# Nanobody mutations at the surface of FliS

The binder covers a largely helical surface of FliS, a flagellar secretion chaperone from Eubacteriales, where a patch of leucine and proline side chains lies beside acidic and polar residues. All structures and binding outcomes described here come from computation, with none measured experimentally.

Target sequence: MPNSTNSNPYSAYRQTSVSTATPDKLLLMLYDGAIRFLIQARVAMEQRNYEETNKWLQKLQDIFTELNISLDMEQGEIAVNLRKLYEFYQNEVLMANIEKSSERLKPVEDFLRSFRETWAKAAKIVNQQTNGLGKR

Starting nanobody: QVQLQESGGGLVQPGGSLRLSCAASGFSVSRYAMSWVRQAPGEGREWVSSILAVTSTTYYADSVKGRFTIARDNVKNTLYLLMDSLKSDDTAVYYCARISWGLITTVSWGQGTQVTVSS

Here is the predicted structure of the unmutated complex.
């Protein structure tokens, strides 16, 4: 498992000298943290280290909760649907832990990676159109 | 209505310290991820630090790690940035920000407070 970047993807994103995506940095950091915790949980689960599995999956659950409570519900149906997705995947994480199934964590990882990519692309588009935070 | 008001900026010598405050109204600082962002003259905005709602986990930009501390006081509904070992590169307008996400990321900003580090 190569780690060609530092452990803080937010720092790597920042190093491109595009300084206008500051609000999106936290969102991407949360997704990157979630992916790291999930990978650590899978490794621990495959080693049958269930105490470590529980610790890493609790950290993953805390990130899902953070993502949920910071949703901007004034954005309407998209925010409602995101909340439903987060709650669905929190249930999948719970079931994976009950079953001790690293396989059941794979769709959760796929979701996190796909949405991380989606948000990173959206952040670039918004930054180019509005200069990110640059209304002043 | 959401309002954020920064204060505590000023002129300080290199190596000095300042504490910035952000008084919030219209929402609770304990229920949202909160951030400090700064903007130097002629530059884009630069993320400085964040504190999460659920765990109170803190994050720092590499340029300030070990020197700055983000904190909040839920009773006073106030976010803080404690700045130590200030350098000339820290000169900027500092903004408090509440961040929410959906299809687009939305930000509630304060008006900013000027920090100037000069000998």
């Amino acid at each position: 498992m190569p780690n060609s970047t530092n452990s803080n993807p937010y720092s790597a994103y920042r190093q491109t000298s595009v300084s206008t995506a500051t609000p999106d940095k936290l969102l991407l950091m949360l997704y990157d943290g979630a992916i790291r915790f999930l990978i650590q949980a899978r490794v621990a689960m495959e080693q049958r280290n269930y105490e470590e599995t529980n610790k890493w999956l609790q950290k993953l659950q805390d990130i899902f909760t953070e993502l949920n409570i910071s949703l901007d519900m004034e954005q309407g149906e998209i925010a409602v649907n995101l909340r439903k997705l987060y709650e669905f995947y929190q249930n999948e994480v719970l079931m994976a832990n009950i079953e001790k199934s690293s396989e059941r964590l794979k769709p959760v990882e796929d979701f996190l990676r796909s949405f991380r990519e989606t948000w990173a692309k959206a952040a670039k588009i918004v930054n180019q159109q509005t200069n990110g935070l640059g209304k002043r | 209505q959401v309002q954020l008001q920064e204060s505590g900026g000023g002129l300080v010598q290199p190596g000095g310290s300042l504490r910035l405050s952000c008084a919030a109204s219209g929402f609770s600082v304990s229920r949202y991820a909160m951030s400090w962002v700064r903007q130097a003259p002629g530059e884009g905005r630069e993320w400085v630090s964040s504190i999460l709602a659920v765990t109170s986990t803190t994050y720092y930009a590499d340029s300030v790690k070990g020197r700055f501390t983000i904190a909040r006081d839920n009773v006073k509904n106030t976010l803080y940035l404690l700045m130590d070992s200030l350098k000339s590169d820290d000169t900027a307008v500092y903004y408090c920000a509440r961040i929410s996400w959906g299809l687009i990321t939305t930000v509630s900003w304060g008006q900013g407070t000027q920090v100037t580090v000069s000998s």

Numbering runs sequentially along each chain rather than by an antibody scheme. Target residues are marked "FliS" or "target"; all others belong to the binder. Each variant is made from the current lead, initially the starting nanobody, and its mutations carry forward only if it takes the lead.

1. Val54Glu/Leu103Asn is expected to hurt badly. In CDR2, Val54 rests against FliS Thr65, Glu66 and Ile69, while Leu103 in CDR3 meets FliS Ile78. The variant has no reliable pose. Glutamate may be repelled by target Glu66, and asparagine offers less nonpolar surface than leucine.

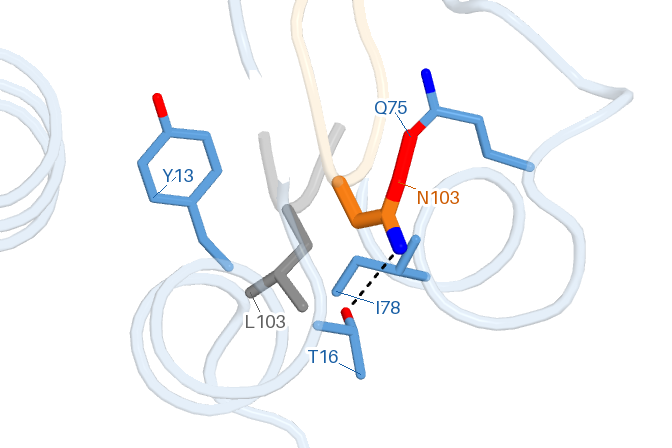
Leu103Asn with FliS Gln75 and Ile78, showing the old side chain in gray, the new in orange and target residues in blue. Each close-up shows one of several predicted models, with close polar atoms joined by dashes; the description keeps to bonds found in a majority of the models.

2. Ala53Tyr/Trp101Thr is expected to hurt severely. Trp101 in CDR3 covers FliS Leu26, Leu27 and Leu30, and the Ala53 backbone in CDR2 hydrogen-bonds to FliS Glu66. No dependable complex emerges, plausibly because threonine is too small to cover the leucines or tyrosine crowds CDR2.

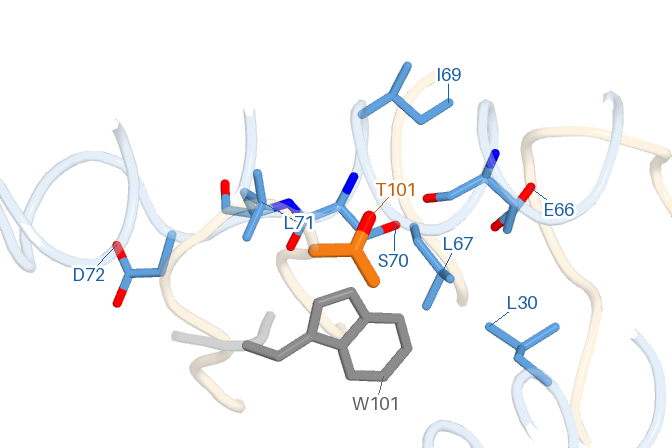
Trp101Thr laid onto the earlier pose, with FliS Leu30, Leu67 and Ser70.

3. Trp101Phe/Thr105Phe is expected to hurt greatly. Phenylalanine lacks the ring NH with which Trp101 can bond to the FliS Leu67 backbone. It also lacks the hydroxyl of Thr105, a CDR3 residue bonded to FliS Asp24. Either loss could matter, though the variant cannot be placed confidently.

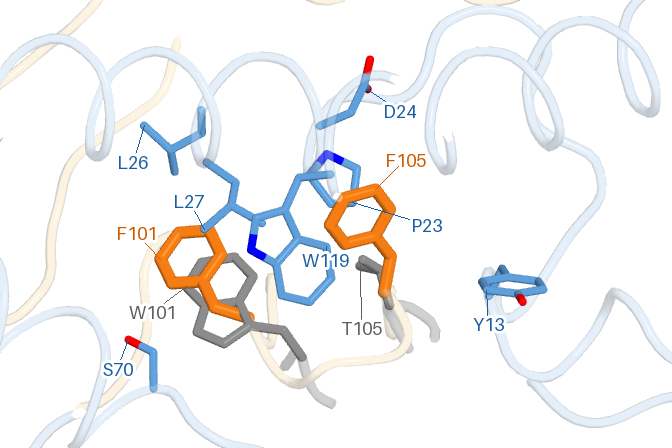
Trp101Phe/Thr105Phe with FliS Pro23, Asp24, Leu26 and Leu27.

4. Thr55Tyr/Thr105Met is expected to hurt considerably. Thr55 in CDR2 touches FliS Asp62, and Thr105 sits against FliS Pro23 and Asp24. The larger replacements may not fit, but the modelled complex is too uncertain to tell.

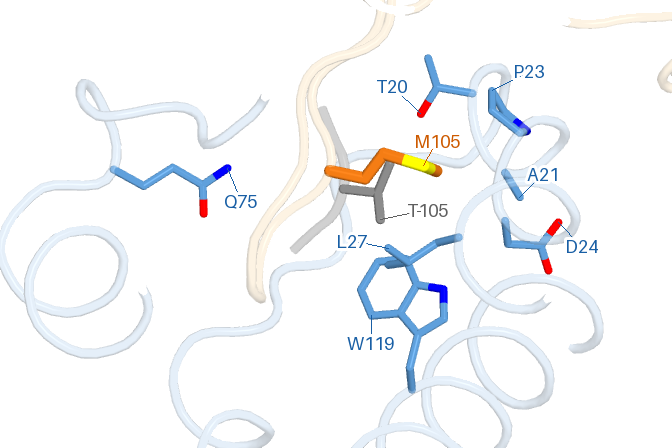
Thr105Met with FliS Pro23, Asp24 and Leu27.

5. Leu52Tyr/Leu103Val is expected to help and becomes the current lead. In CDR2, Tyr52 keeps leucine's contacts with FliS Leu26, Leu30 and Glu66 and adds a hydrogen bond to the target Leu26 backbone. Val103 preserves the backbone bond to FliS Gln75 and contact with FliS Ile78. The binder shifts, bringing Tyr32, Trp47 and Val54 against target Ser70, Pro23 and Asp62, respectively. Tyrosine's combination of packing and bonding is a plausible cause, although neither mutation is tested alone.

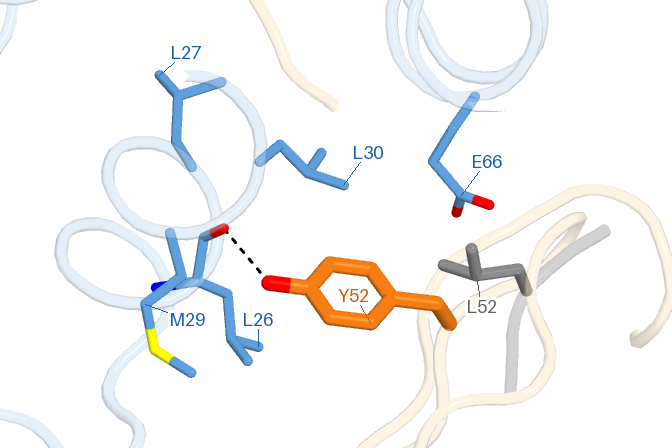
Leu52Tyr with FliS Leu26, Leu30 and Glu66.

6. Tyr52Gly/Trp101Phe is expected to hurt sharply. Glycine removes the newly bonded ring, and phenylalanine shrinks the other ring covering FliS Leu26 and Leu30. The lack of a convincing pose may reflect poor coverage of this patch.

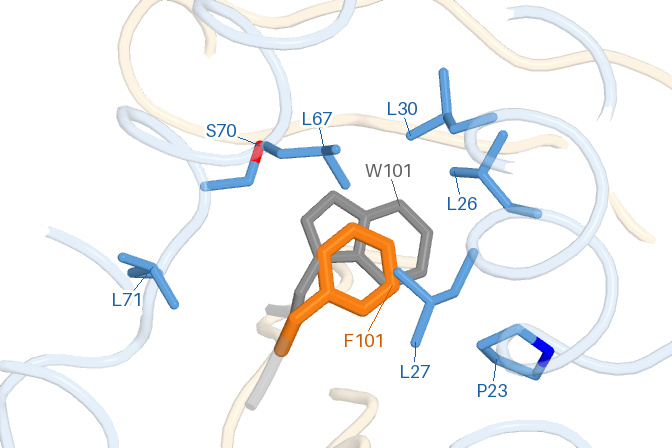
Trp101Phe with FliS Leu26, Leu27 and Leu30.

7. Ser50Asp/Ser100Asp is expected to hurt badly and leaves the binder's placement unresolved. Ser50 in CDR2 touches FliS Leu26, where burying a charge is probably costly. Ser100 in CDR3 grazes FliS Asp72, which could repel another carboxylate.

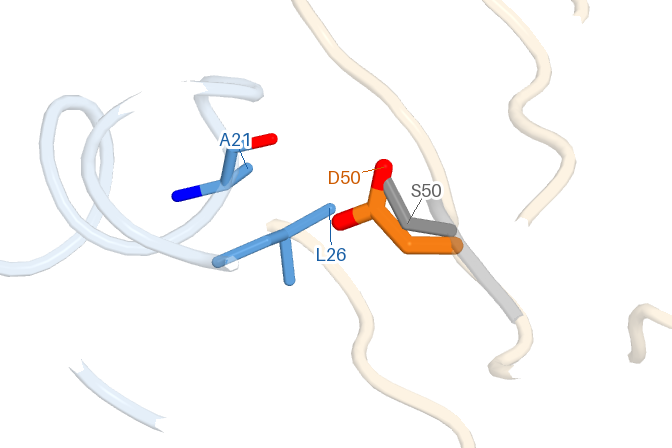
Ser50Asp with FliS Ala21 and Leu26.

8. Ser100Gln/Ile104Tyr, both in CDR3, is expected to help, and this variant takes the lead. Two glancing contacts become substantial: Gln100 lies against FliS Asp72, while Tyr104 packs against FliS Gln75 and bonds to it through the binder backbone. Longer, uncharged side chains may reach this polar edge more easily.

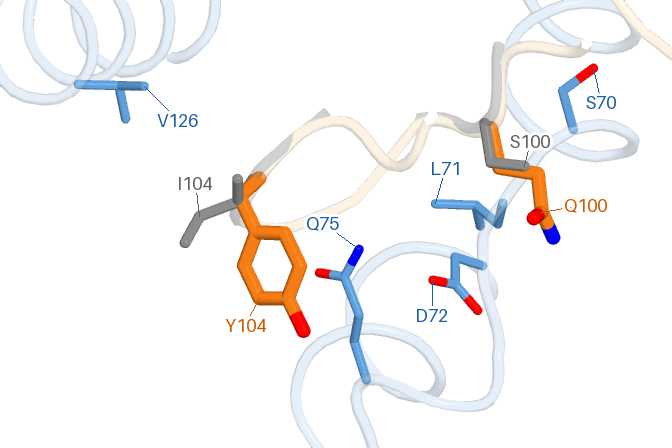
Ser100Gln/Ile104Tyr with FliS Asp72 and Gln75.

9. Ala53Asn/Thr105Arg is expected to hurt severely, with no trustworthy pose. Arginine could in principle pair with FliS Asp24, but may be too long for threonine's place beside FliS Pro23. Asparagine might instead disturb the CDR2 backbone bond to target Glu66.

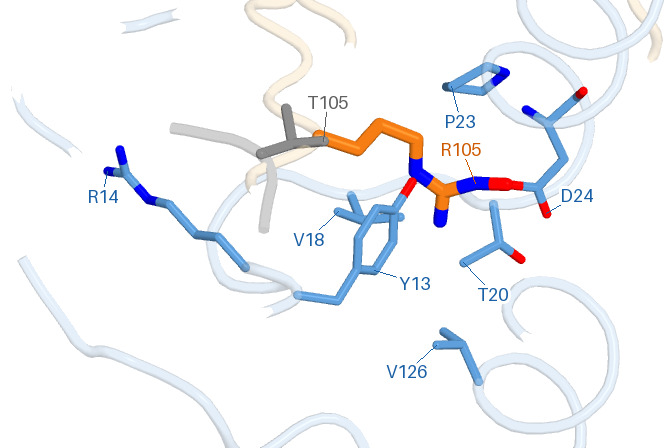
Thr105Arg with FliS Pro23 and Asp24.

10. Gly102Trp/Thr105Trp is expected to hurt greatly. Both CDR3 rings find partners: Trp102 meets FliS Leu71, Glu74 and Ala79, and Trp105 reaches FliS Ala123 and Val126. However, the binder shifts, losing the hydrogen bonds from position 105 to FliS Asp24 and from Val103 to FliS Gln75. The added packing and a new salt bridge from Arg31 to target Asp72 apparently fail to compensate.

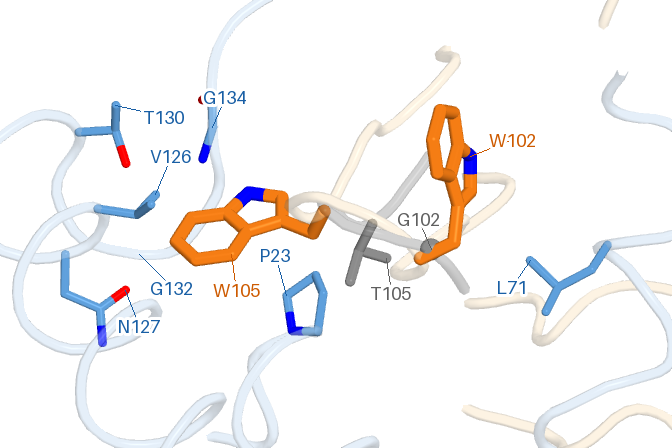
Gly102Trp/Thr105Trp with FliS Pro23, Leu71 and Val126.

11. Ser35Phe/Ile99Val is expected to hurt considerably. Ser35 in CDR1 only brushes FliS Leu26, whereas phenylalanine contacts both it and FliS Pro23. In CDR3, Val99 still touches that proline. These contacts do not explain the result.

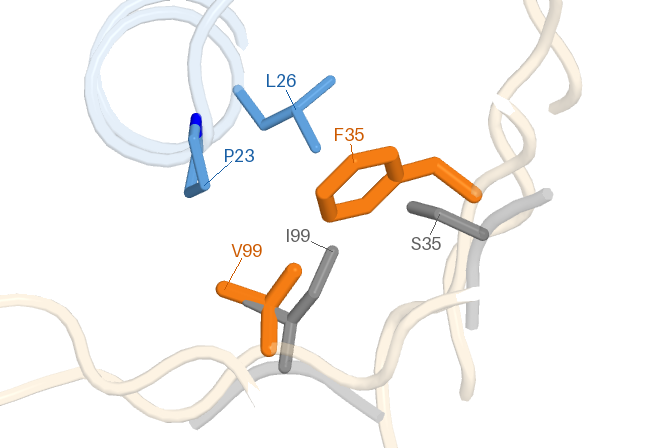
Ser35Phe/Ile99Val with FliS Pro23 and Leu26.

12. Tyr32Glu/Ser35Ile, within CDR1, is expected to hurt badly. Glutamate replaces a ring resting on FliS Ser70 with a negative charge near an acidic surface, and isoleucine may crowd the small site at 35. Without a reliable pose, both explanations are tentative.

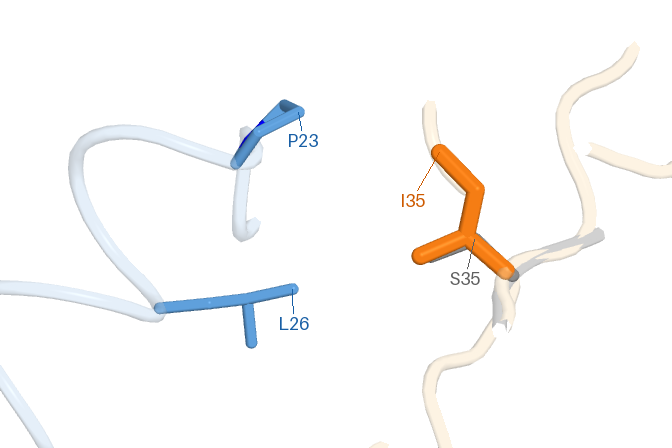
Ser35Ile laid onto the earlier pose, with FliS Pro23 and Leu26.

13. Thr57Val/Ile99Gln is expected to hurt sharply. Position 57 in CDR2 has no lasting target contact before or after, and Gln99 still meets FliS Pro23. Yet the binder moves, separating Tyr32 from FliS Ser70 and Trp101 from FliS Leu26. Isoleucine's nonpolar shape may help hold CDR3 in position.

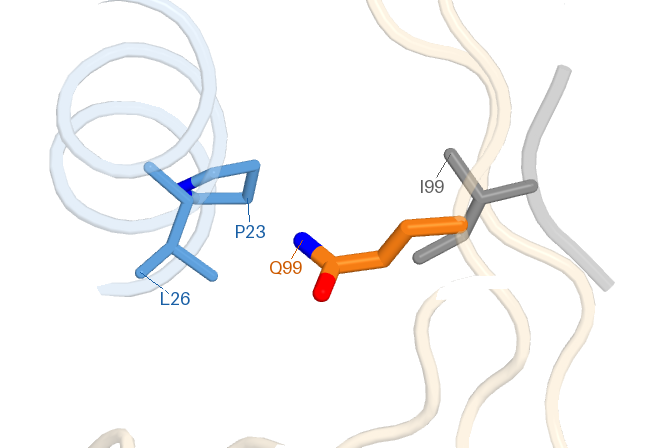
Ile99Gln with FliS Pro23 and Leu26.

14. Tyr59Arg/Tyr104Glu is expected to hurt severely. Charged side chains replace the rings touching FliS Ala21 from CDR2 and FliS Gln75 from CDR3, and no credible pose remains. Arginine may suit the nonpolar contact poorly, while glutamate could be repelled by nearby target Asp72.

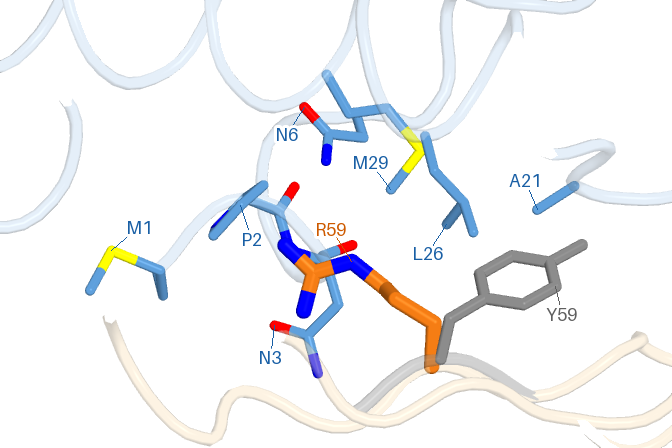
Tyr59Arg laid onto the earlier pose, with FliS Ala21, Leu26 and Met29.

15. Thr55Asp/Tyr104Pro is expected to help, making this the current lead. Asp55 loses threonine's backbone bond to FliS Glu66 and has no persistent target contact. Pro104 keeps the backbone bond to FliS Gln75 without tyrosine's packing. Elsewhere, Trp101 gains packing and a hydrogen bond with target Glu66, and Tyr59 reaches target Leu26, while Val54 leaves target Ile69 and Thr105 loses its bond to target Asp24. The benefit may be indirect, perhaps from proline stiffening CDR3.

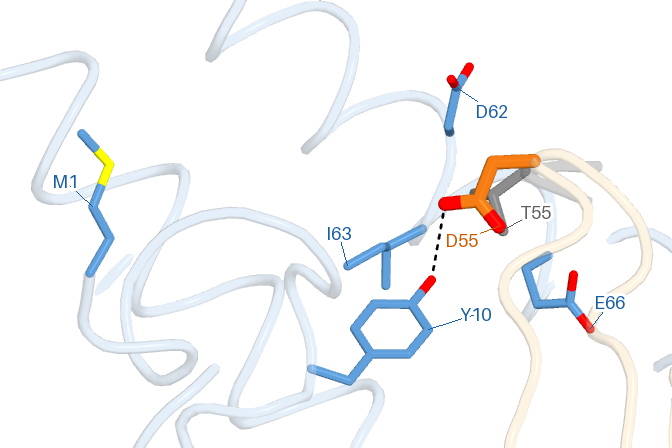
Thr55Asp with FliS Asp62, Ile63 and Glu66.

16. Arg31Leu/Trp101His is expected to hurt greatly and gives no dependable pose. Arg31 in CDR1 only skims FliS Ile69 and Ser70, whereas Trp101 spans the leucine patch and bonds to FliS Glu66. The smaller, more polar histidine is therefore the likelier cause.

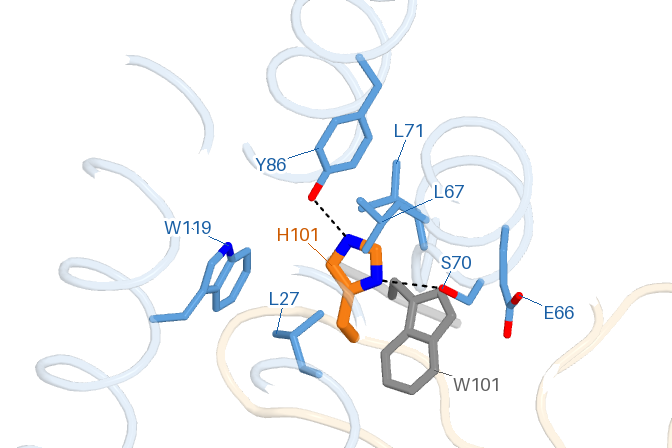
Trp101His with FliS Leu27, Glu66 and Leu67.

17. Tyr52Asp/Ile99Val is expected to hurt badly. The binder is displaced: Asp52 grazes FliS Glu87, Val99 meets FliS Leu94, and framework Glu46 and Trp47 lose contact with FliS Thr20. Aspartate probably suits neither the target leucines nor the target Glu66 that Tyr52 covers.

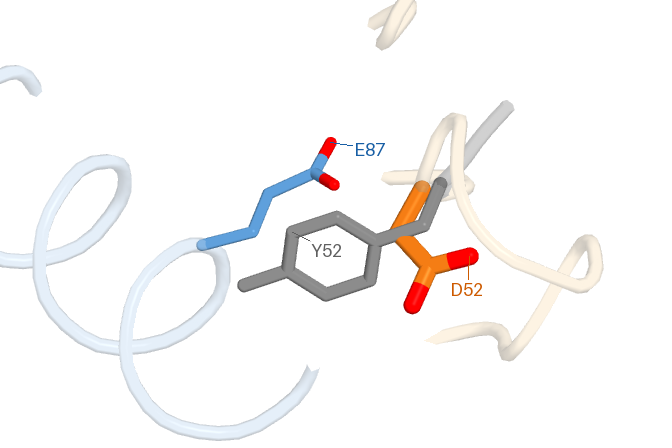
Tyr52Asp with FliS Glu87, the old binder laid onto the new pose.

18. Trp101Phe/Val103Leu is expected to hurt, though less than the other setbacks. Phe101 still covers FliS Leu26, Leu27 and Leu30 and gains a backbone bond to FliS Ser70, but the bonds to target Glu66 and Asp72 disappear. Leu103 keeps contact with FliS Trp119 while losing its bond to FliS Gln75. Nonpolar coverage seems to replace only part of what the lead provides.

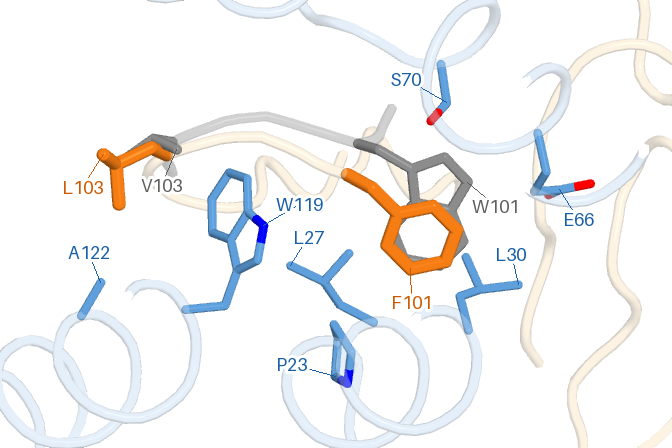
Trp101Phe/Val103Leu with FliS Leu27, Leu30, Ser70 and Trp119.

## Final design

The best design is variant 15, carrying Leu52Tyr/Thr55Asp/Ser100Gln/Leu103Val/Ile104Pro. Together these mutations are expected to help greatly relative to the start, with moderate confidence in the predicted interface.

Final sequence: QVQLQESGGGLVQPGGSLRLSCAASGFSVSRYAMSWVRQAPGEGREWVSSIYAVDSTTYYADSVKGRFTIARDNVKNTLYLLMDSLKSDDTAVYYCARIQWGVPTTVSWGQGTQVTVSS

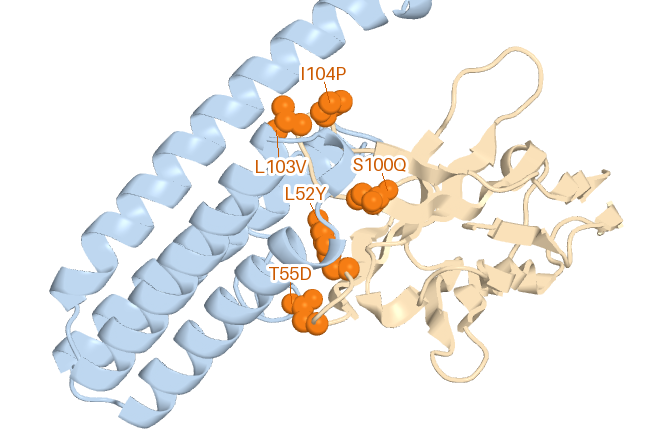
The final complex, with FliS pale blue, the binder pale orange and side chains that differ from the start as orange spheres.

## What FliS wants from a binder

The predictions favor aromatic side chains that can also hydrogen-bond, Tyr52 and Trp101, over the FliS leucine patch and its neighboring Glu66. Trp47, Ile99, Thr105 and Val107 surround target Pro23. Backbone bonds secure the edges, from Ala53 and Val54 to target Glu66 and from Val103 and Pro104 to target Gln75. Compact residues suit those positions, although 104 also accepts tyrosine, and neutral Gln100 fits beside target Asp72.

The predictions disfavor shrinking Tyr52 or Trp101, enlarging positions 35, 53 or 105, and placing acids at 50, 52, 54 or 100. Aspartate is tolerated at 55, where it makes no steady contact. Because every mutation is tested in a pair, these preferences remain inferences, but they favor keeping the leucine patch covered and the backbone bonds intact over simply adding contacts.